# A minibinder on an aminoglycoside phosphotransferase domain

The binder covers a largely hydrophobic stretch of helices, strands and loops on an aminoglycoside phosphotransferase domain-containing protein from Candidatus Yanofskybacteria. It has 65 residues and lays two helices and a short strand against that surface. All structures and changes in binding here are predicted, not measured.

Target: MLNKEYAKIKKQIIAWSKKYDKTLVHGDFNPANILVDKNTLAIIDFEGTHRGDRLMDVANLCSYVSILLNKSGVDNKKISKIEKGLISSYEKATKKQLNVKEAERFLVYKKYFTLVFRAYELVWG

Starting binder: MARSRSSAAPLVDVLDREVKRIAKGKLKSPDLLKKLQKIMVAFYKAQEELDERDEVPDEIRVPME

Modelled complex:
């Protein structure tokens, strides 16, 4: 566990929260709380719902996918391409590209979730 | 084919299965990306619906294209 880096990242996320936590978010938006079939996506377990930054939920999913691919032996070039495709899809859905500040926050959020998932040894992998 | 309510699965299980198929060469990465892109679009729709609600829902269900 990288205590100093983790603490620095948490401090940054907390500092951003007063400015950027503008929407109601699920708060635990990991793949275990998302149900899928061919025609629908369902989100469950809203007990953690609060005002937050939507980009954290996006970063949660992106980090999970990247870590799972890495554990399965997929090379980093393919992982990067899949990550870029995911962000591009989100940008298409929102009809705007991430600006410089949003991209900065996204990368920090992604690093946060990567550290969290690695600390748990990715029990889902 | 067997697309019913009983075939719904947590995304964590779907991802685990699909990623293993890519690692084994049984699924190509563009095909996985296609599925994840549909999920990402539906995910955004769910974020929009949550933000429009006056109270915390038990579930949000959105279509996938």
């Amino acid at each position: 566990m990288l205590n100093k880096e983790y603490a620095k990242i948490k401090k940054q996320i907390i500092a951003w929260s007063k400015k950027y936590d503008k929407t109601l978010v699920h708060g635990d938006f990991n793949p275990a709380n998302i149900l899928v079939d061919k025609n629908t996506l369902a989100i469950i377990d809203f007990e953690g719902t609060h005002r937050g930054d939507r980009l954290m939920d996006v970063a949660n999913l992106c980090s999970y996918v990247s870590i799972l691919l890495n554990k399965s032996g997929v090379d980093n070039k393919k992982i990067s391409k899949i990550e870029k495709g995911l962000i591009s899809s989100y940008e298409k859905a929102t009809k705007k590209q991430l600006n410089v500040k949003e991209a900065e926050r996204f990368l920090v959020y992604k690093k946060y979730f990567t550290l969290v998932f690695r600390a748990y040894e990715l029990v889902w992998g | 084919m067997a697309r019913s309510r009983s075939s719904a699965a947590p995304l964590v299980d779907v991802l685990d299965r699909e990623v293993k198929r890519i690692a084994k060469g049984k699924l190509k990465s563009p095909d996985l990306l296609k599925k994840l892109q549909k999920i990402m679009v539906a995910f955004y729709k769910a974020q929009e619906e949550l933000d429009e609600r006056d109270e915390v829902p038990d579930e949000i269900r959105v279509p996938m294209e």

Each design makes replacements in the binder and is compared with the baseline, the best design up to that point.

## The N-terminal loop and the middle of helix 2

P10R replaces a loop proline resting on target L35. The binder with P10R is predicted to match the baseline, and the replacement is dropped. Arginine also lies against L35, so its aliphatic stem can probably stand in for the ring.

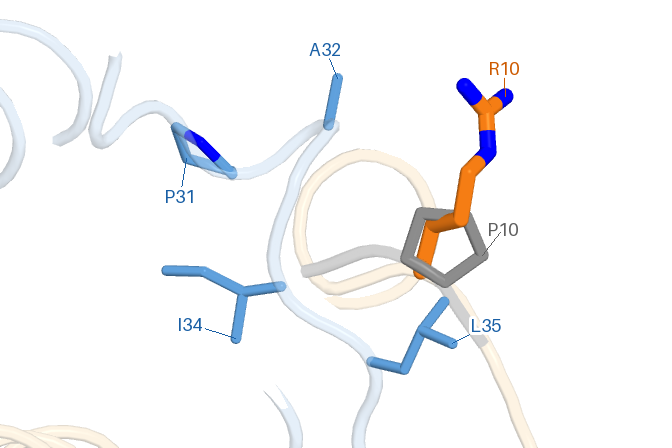
P10R near target P31, A32, I34 and L35, with the old side chain gray, the new one orange and target residues blue. The close-ups each come from a single predicted structure, whose polar contacts are dashed; a bond that most other predictions lack is treated as absent in the text.

A42M+Q47R changes helix 2, where binder A42 touches target L41, and binder Q47 lies against and hydrogen-bonds to target Y90 and R54, the latter through its backbone. The predicted effect on binding is unfavorable. Methionine keeps L41, while arginine switches to the target's L24 backbone and a salt bridge with D57. Binder E48 loses its salt bridge to target R54, perhaps offsetting the new one, but either replacement could be responsible.

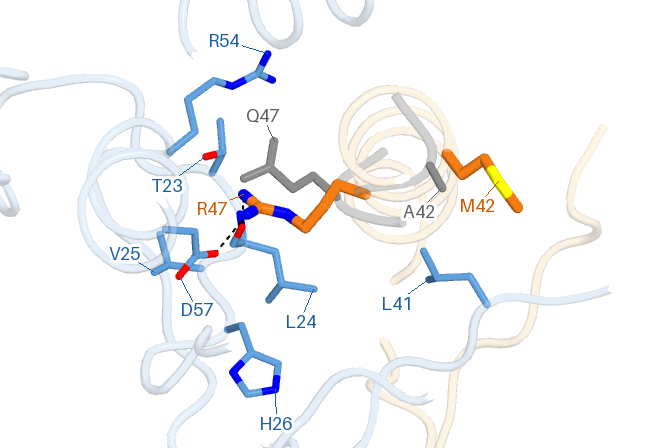
A42M+Q47R with target L24, L41, R54 and D57.

Q47M alone replaces that same glutamine beside target R54 and Y90. Modelled association is favored over the baseline, so this design becomes the new baseline. Methionine settles against target L24, V25 and H26, and binder F43 also reaches H26. Nonpolar packing here seems to be worth more than the glutamine's hydrogen bonds.

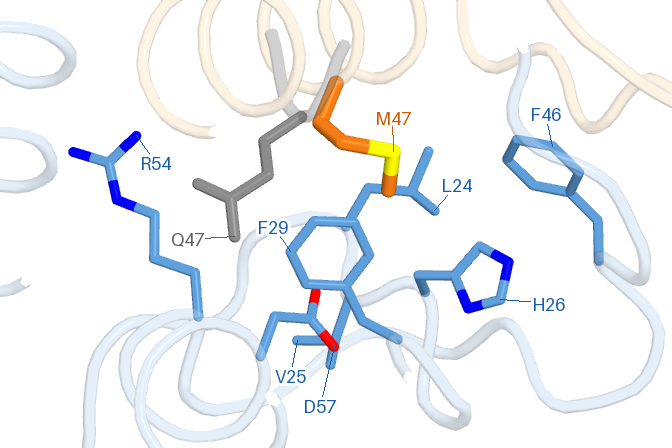
Q47M with target L24, V25, H26 and R54.

L11K+M47Q restores the glutamine in place of that methionine and changes a helix 1 leucine that packs and makes backbone hydrogen bonds with target P31 and I34. The computed verdict is strongly unfavorable. The binder shifts, leaving lysine only grazing target D37 and glutamine grazing R54 and D57. Binder A9 and V12 lose their backbone bonds too. Reversing Q47M presumably costs something, and lysine probably unseats the start of helix 1, though it is never tested alone.

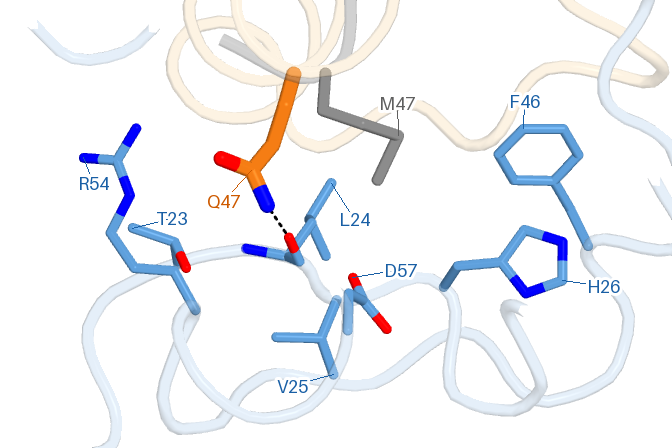
M47Q with target L24, V25, H26, R54 and D57.

## Helix 2 and the strand pairing

I39W+R61F puts aromatics at binder I39, which touches target V36 and L41, and binder R61, which lies on target T40 and A42. Predicted affinity stands below the baseline's. Both rings keep those partners, but binder L36 and M40 lose contact with target L86 and V58, respectively. The extra bulk may disturb how helix 2 sits, although the two effects cannot be separated.

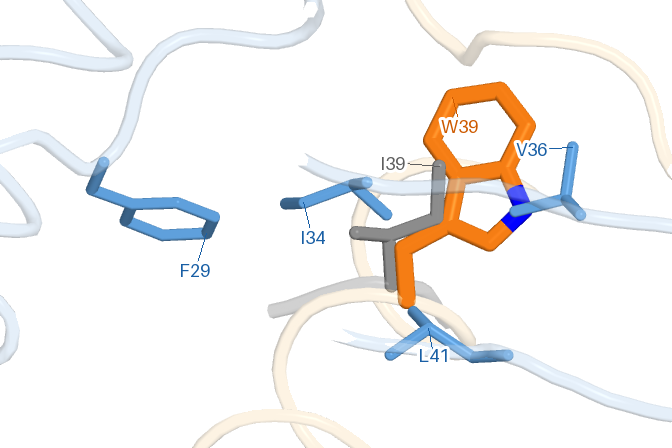
I39W with target F29, I34, V36 and L41.

Q37L+D51N changes a glutamine against target S89 and an aspartate that touches target T23 and L24 and pairs with target R51. The prediction places it below the baseline. Leucine adds contact with target K92, while asparagine hydrogen-bonds to the L24 backbone but cannot form the salt bridge. The lost charge pair is a plausible cause, though leucine may also suit its polar neighbors poorly.

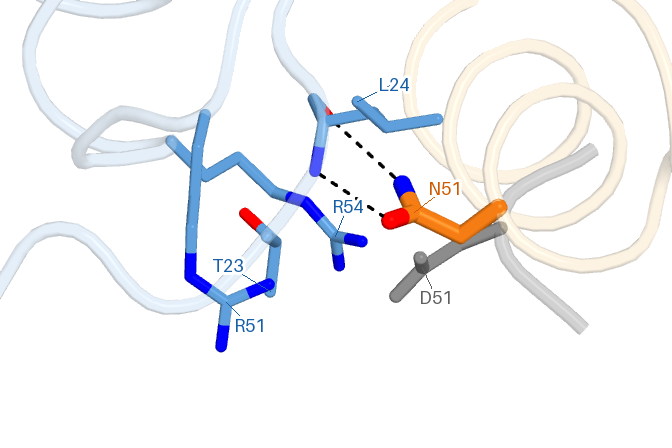
D51N with target T23, L24, R51 and R54.

I60D replaces a strand isoleucine that packs against target I43 and F46 and pairs with the I43 backbone. This binder is expected to match the baseline, so isoleucine stays. Aspartate gives up the I43 packing but keeps the backbone bond and the F46 contact, suggesting that the main chain matters most here.

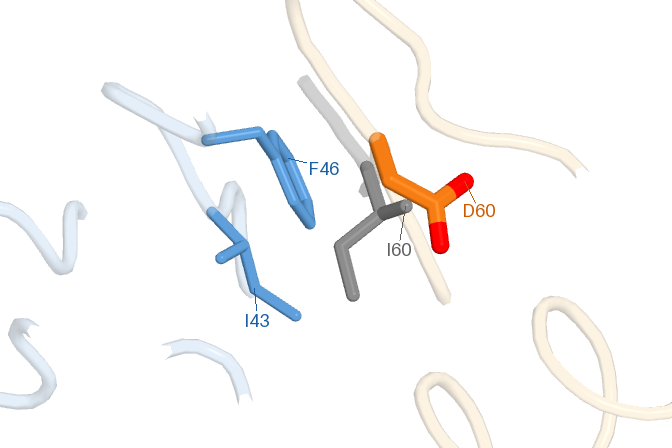
I60D with target I43 and F46.

Y44H+M64L changes a tyrosine that touches target R54, Y90 and A93 and hydrogen-bonds to the R54 and V58 backbone, plus a tail methionine on target N39, T40 and L41. The computed effect is neutral, and neither is kept. Leucine preserves the tail's contacts, while histidine touches just A93 and T94. Binder F43 and M47 pick up target R54, which may compensate for the lost hydrogen bonds.

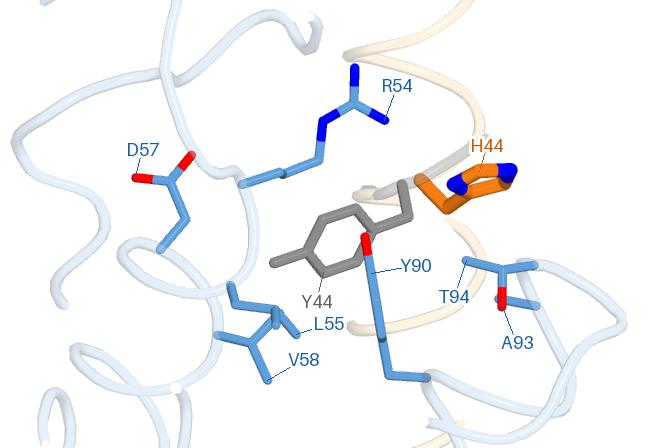
Y44H with target R54, V58, Y90, A93 and T94.

M47L+V62N alters the methionine on target L24, V25 and H26 and a strand valine that packs and backbone-pairs with target L41. Predicted association is disfavored relative to the baseline. The binder moves, leucine contacts target V25 and F46, and asparagine leaves L41 to brush S17 and K18. Broken strand pairing could explain this, as could a poorer fit of branched leucine.

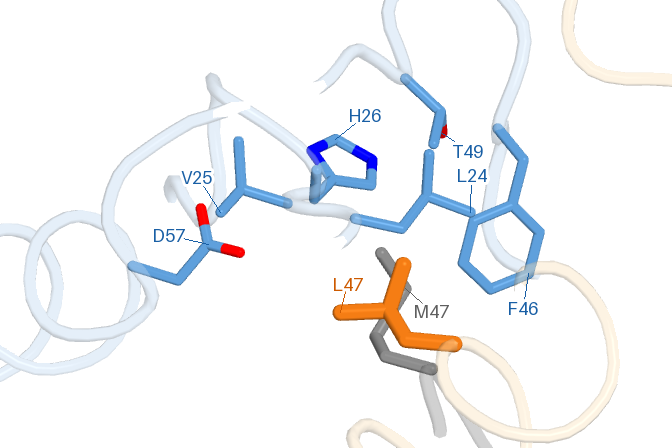
M47L with target L24, V25, H26 and F46.

## The hydrophobic faces of the helices

I39S shrinks the isoleucine lying against target V36 and L41. The modelled verdict is unfavorable. Serine scarcely reaches either residue, probably leaving a nonpolar patch poorly covered. Taken with the tryptophan design, this suggests that a medium-sized hydrophobic side chain fits best.

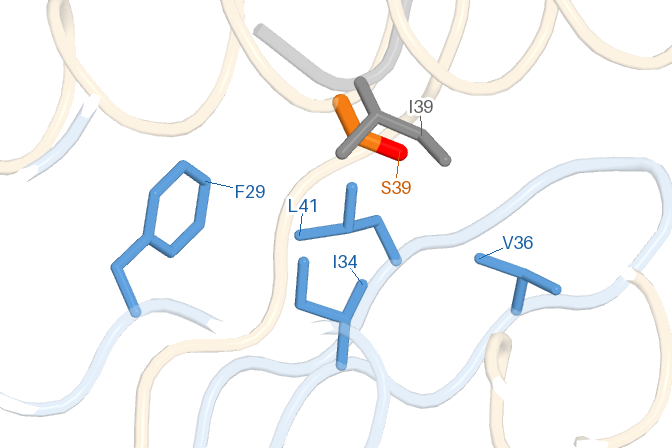
I39S with target V36 and L41.

L15N replaces a helix 1 leucine seated on target P31 and Y64. Predicted affinity falls far below the baseline's. Asparagine makes only glancing contact with target P31, V65 and L68. It is close to leucine in size, so the likely problem is a polar amide in greasy surroundings, perhaps compounded by its weaker helix propensity.

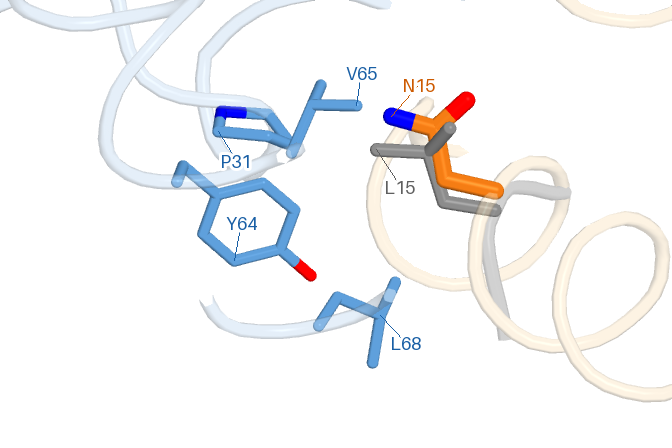
L15N with target P31, Y64, V65 and L68.

## The edges of the interface

E59A+R61V removes two charges from the binder's strand, where E59 touches target I44 and R61 lies on target T40 and A42. The calculation puts it above the baseline, and both replacements carry forward. Alanine keeps I44, while valine only skims target T40, L41 and A42. The contacts do not explain the gain, though valine's preference for strands may help.

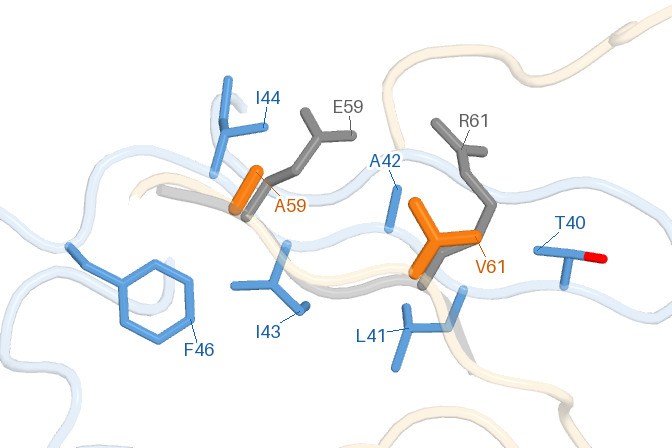
E59A+R61V with target T40, L41, A42 and I44.

P10R comes up again on this baseline, replacing the proline against target L35. The binder is predicted to match the baseline, and proline is retained. Arginine once more keeps the L35 contact, so this position appears tolerant.

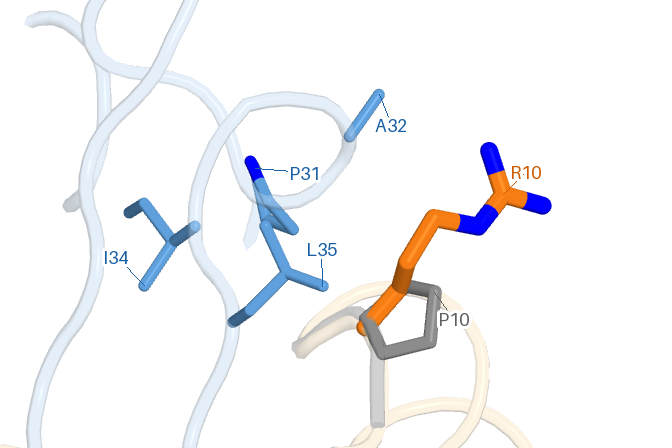
P10R with target P31, A32, I34 and L35.

S29V+Q37R changes a helix 2 serine touching target I82 and the glutamine against target S89. The predicted effect is favorable, making this the baseline. Valine spreads across target K78, K81 and I82. Arginine hydrogen-bonds to target S88 and lies along S89 and K92, despite sharing the lysine's positive charge. The broader packing, the hydrogen bond or both may account for the gain.

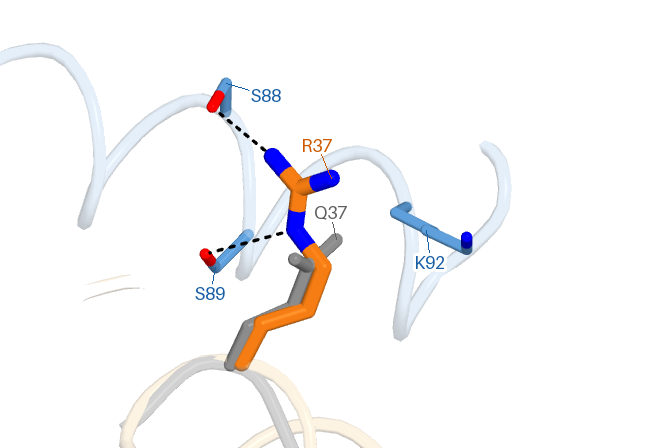
Q37R with target S88, S89 and K92.

## The loop after helix 2 and the target's helices

E48S+V56G replaces a glutamate with no persistent target contact and a loop valine resting on target F46 and T49. Computed association is disfavored relative to the baseline. Neither new residue holds a contact. Losing the valine's packing is the visible explanation, but a floppier loop or a less stable helix could contribute.

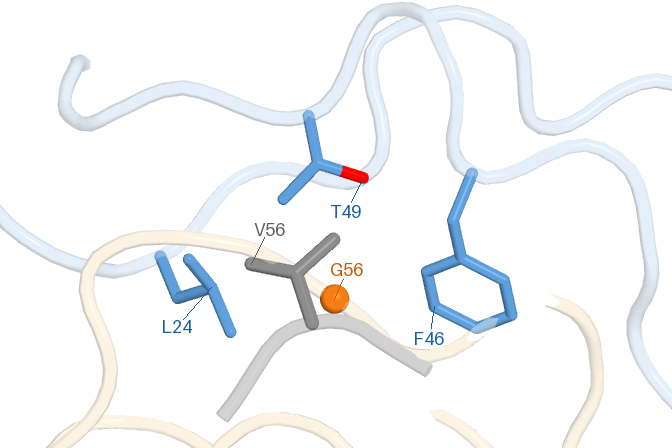
V56G with target L24, F46 and T49.

V19I+Y44V changes a helix 1 valine on target L68 and L69, and the tyrosine that spans target R54, V58, Y90, A93 and T94. The predicted verdict is unfavorable. Isoleucine keeps the same partners, while the new valine retains Y90, A93 and T94 but loses R54 and V58, including their backbone hydrogen bonds. The histidine design lost those bonds without a predicted penalty, so the missing ring, valine's poor fit in helices or the larger residue at 19 may matter more.

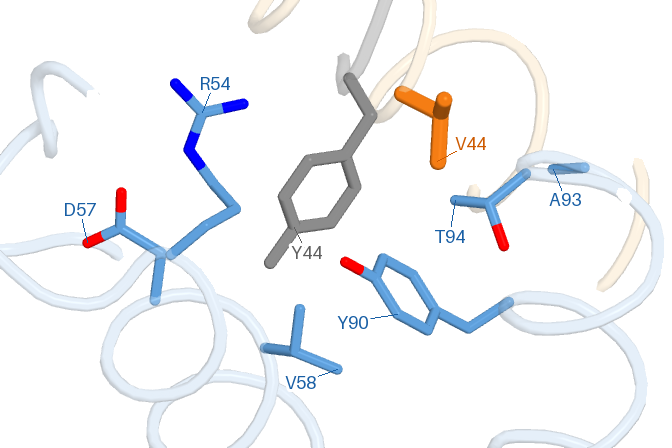
Y44V with target R54, V58, Y90, A93 and T94.

## What this surface asks of a binder

The best design overall carries S29V+Q37R+Q47M+E59A+R61V. It is predicted to bind far better than the starting binder, with a confidently modelled interface.

Final binder: MARSRSSAAPLVDVLDREVKRIAKGKLKVPDLLKKLRKIMVAFYKAMEELDERDEVPDAIVVPME

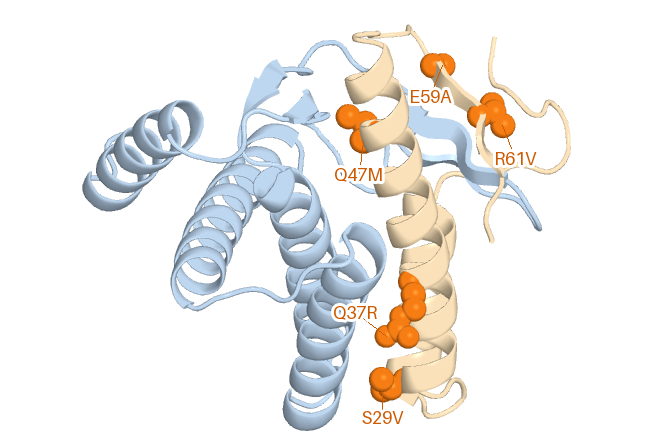
The final complex, with the target pale blue, the binder pale orange and side chains that differ from the start as orange spheres.

The predictions favor a hydrophobic core, with the clearest evidence coming from single replacements: binder L15 against target P31 and Y64, binder I39 against target V36 and L41, and binder M47 against target L24, V25 and H26. Binder M40 and F43 also sit centrally but were never varied.

Paired replacements give weaker support for keeping nonpolar L11, V56 and V62, an aromatic at 44, and binder D51 opposite target R51. The backbone hydrogen bonds at the start of helix 1 and along the strand look worth preserving. At the rim, the models favor binder V29 with R37, and small uncharged residues at 59 and 61, while positions 10 and 60 tolerate the charges tried.

The predictions argue mainly against polar side chains at binder positions 15, 39 and 47 and, less certainly, against extra bulk at 39 or replacements that pull the strand away from target L41.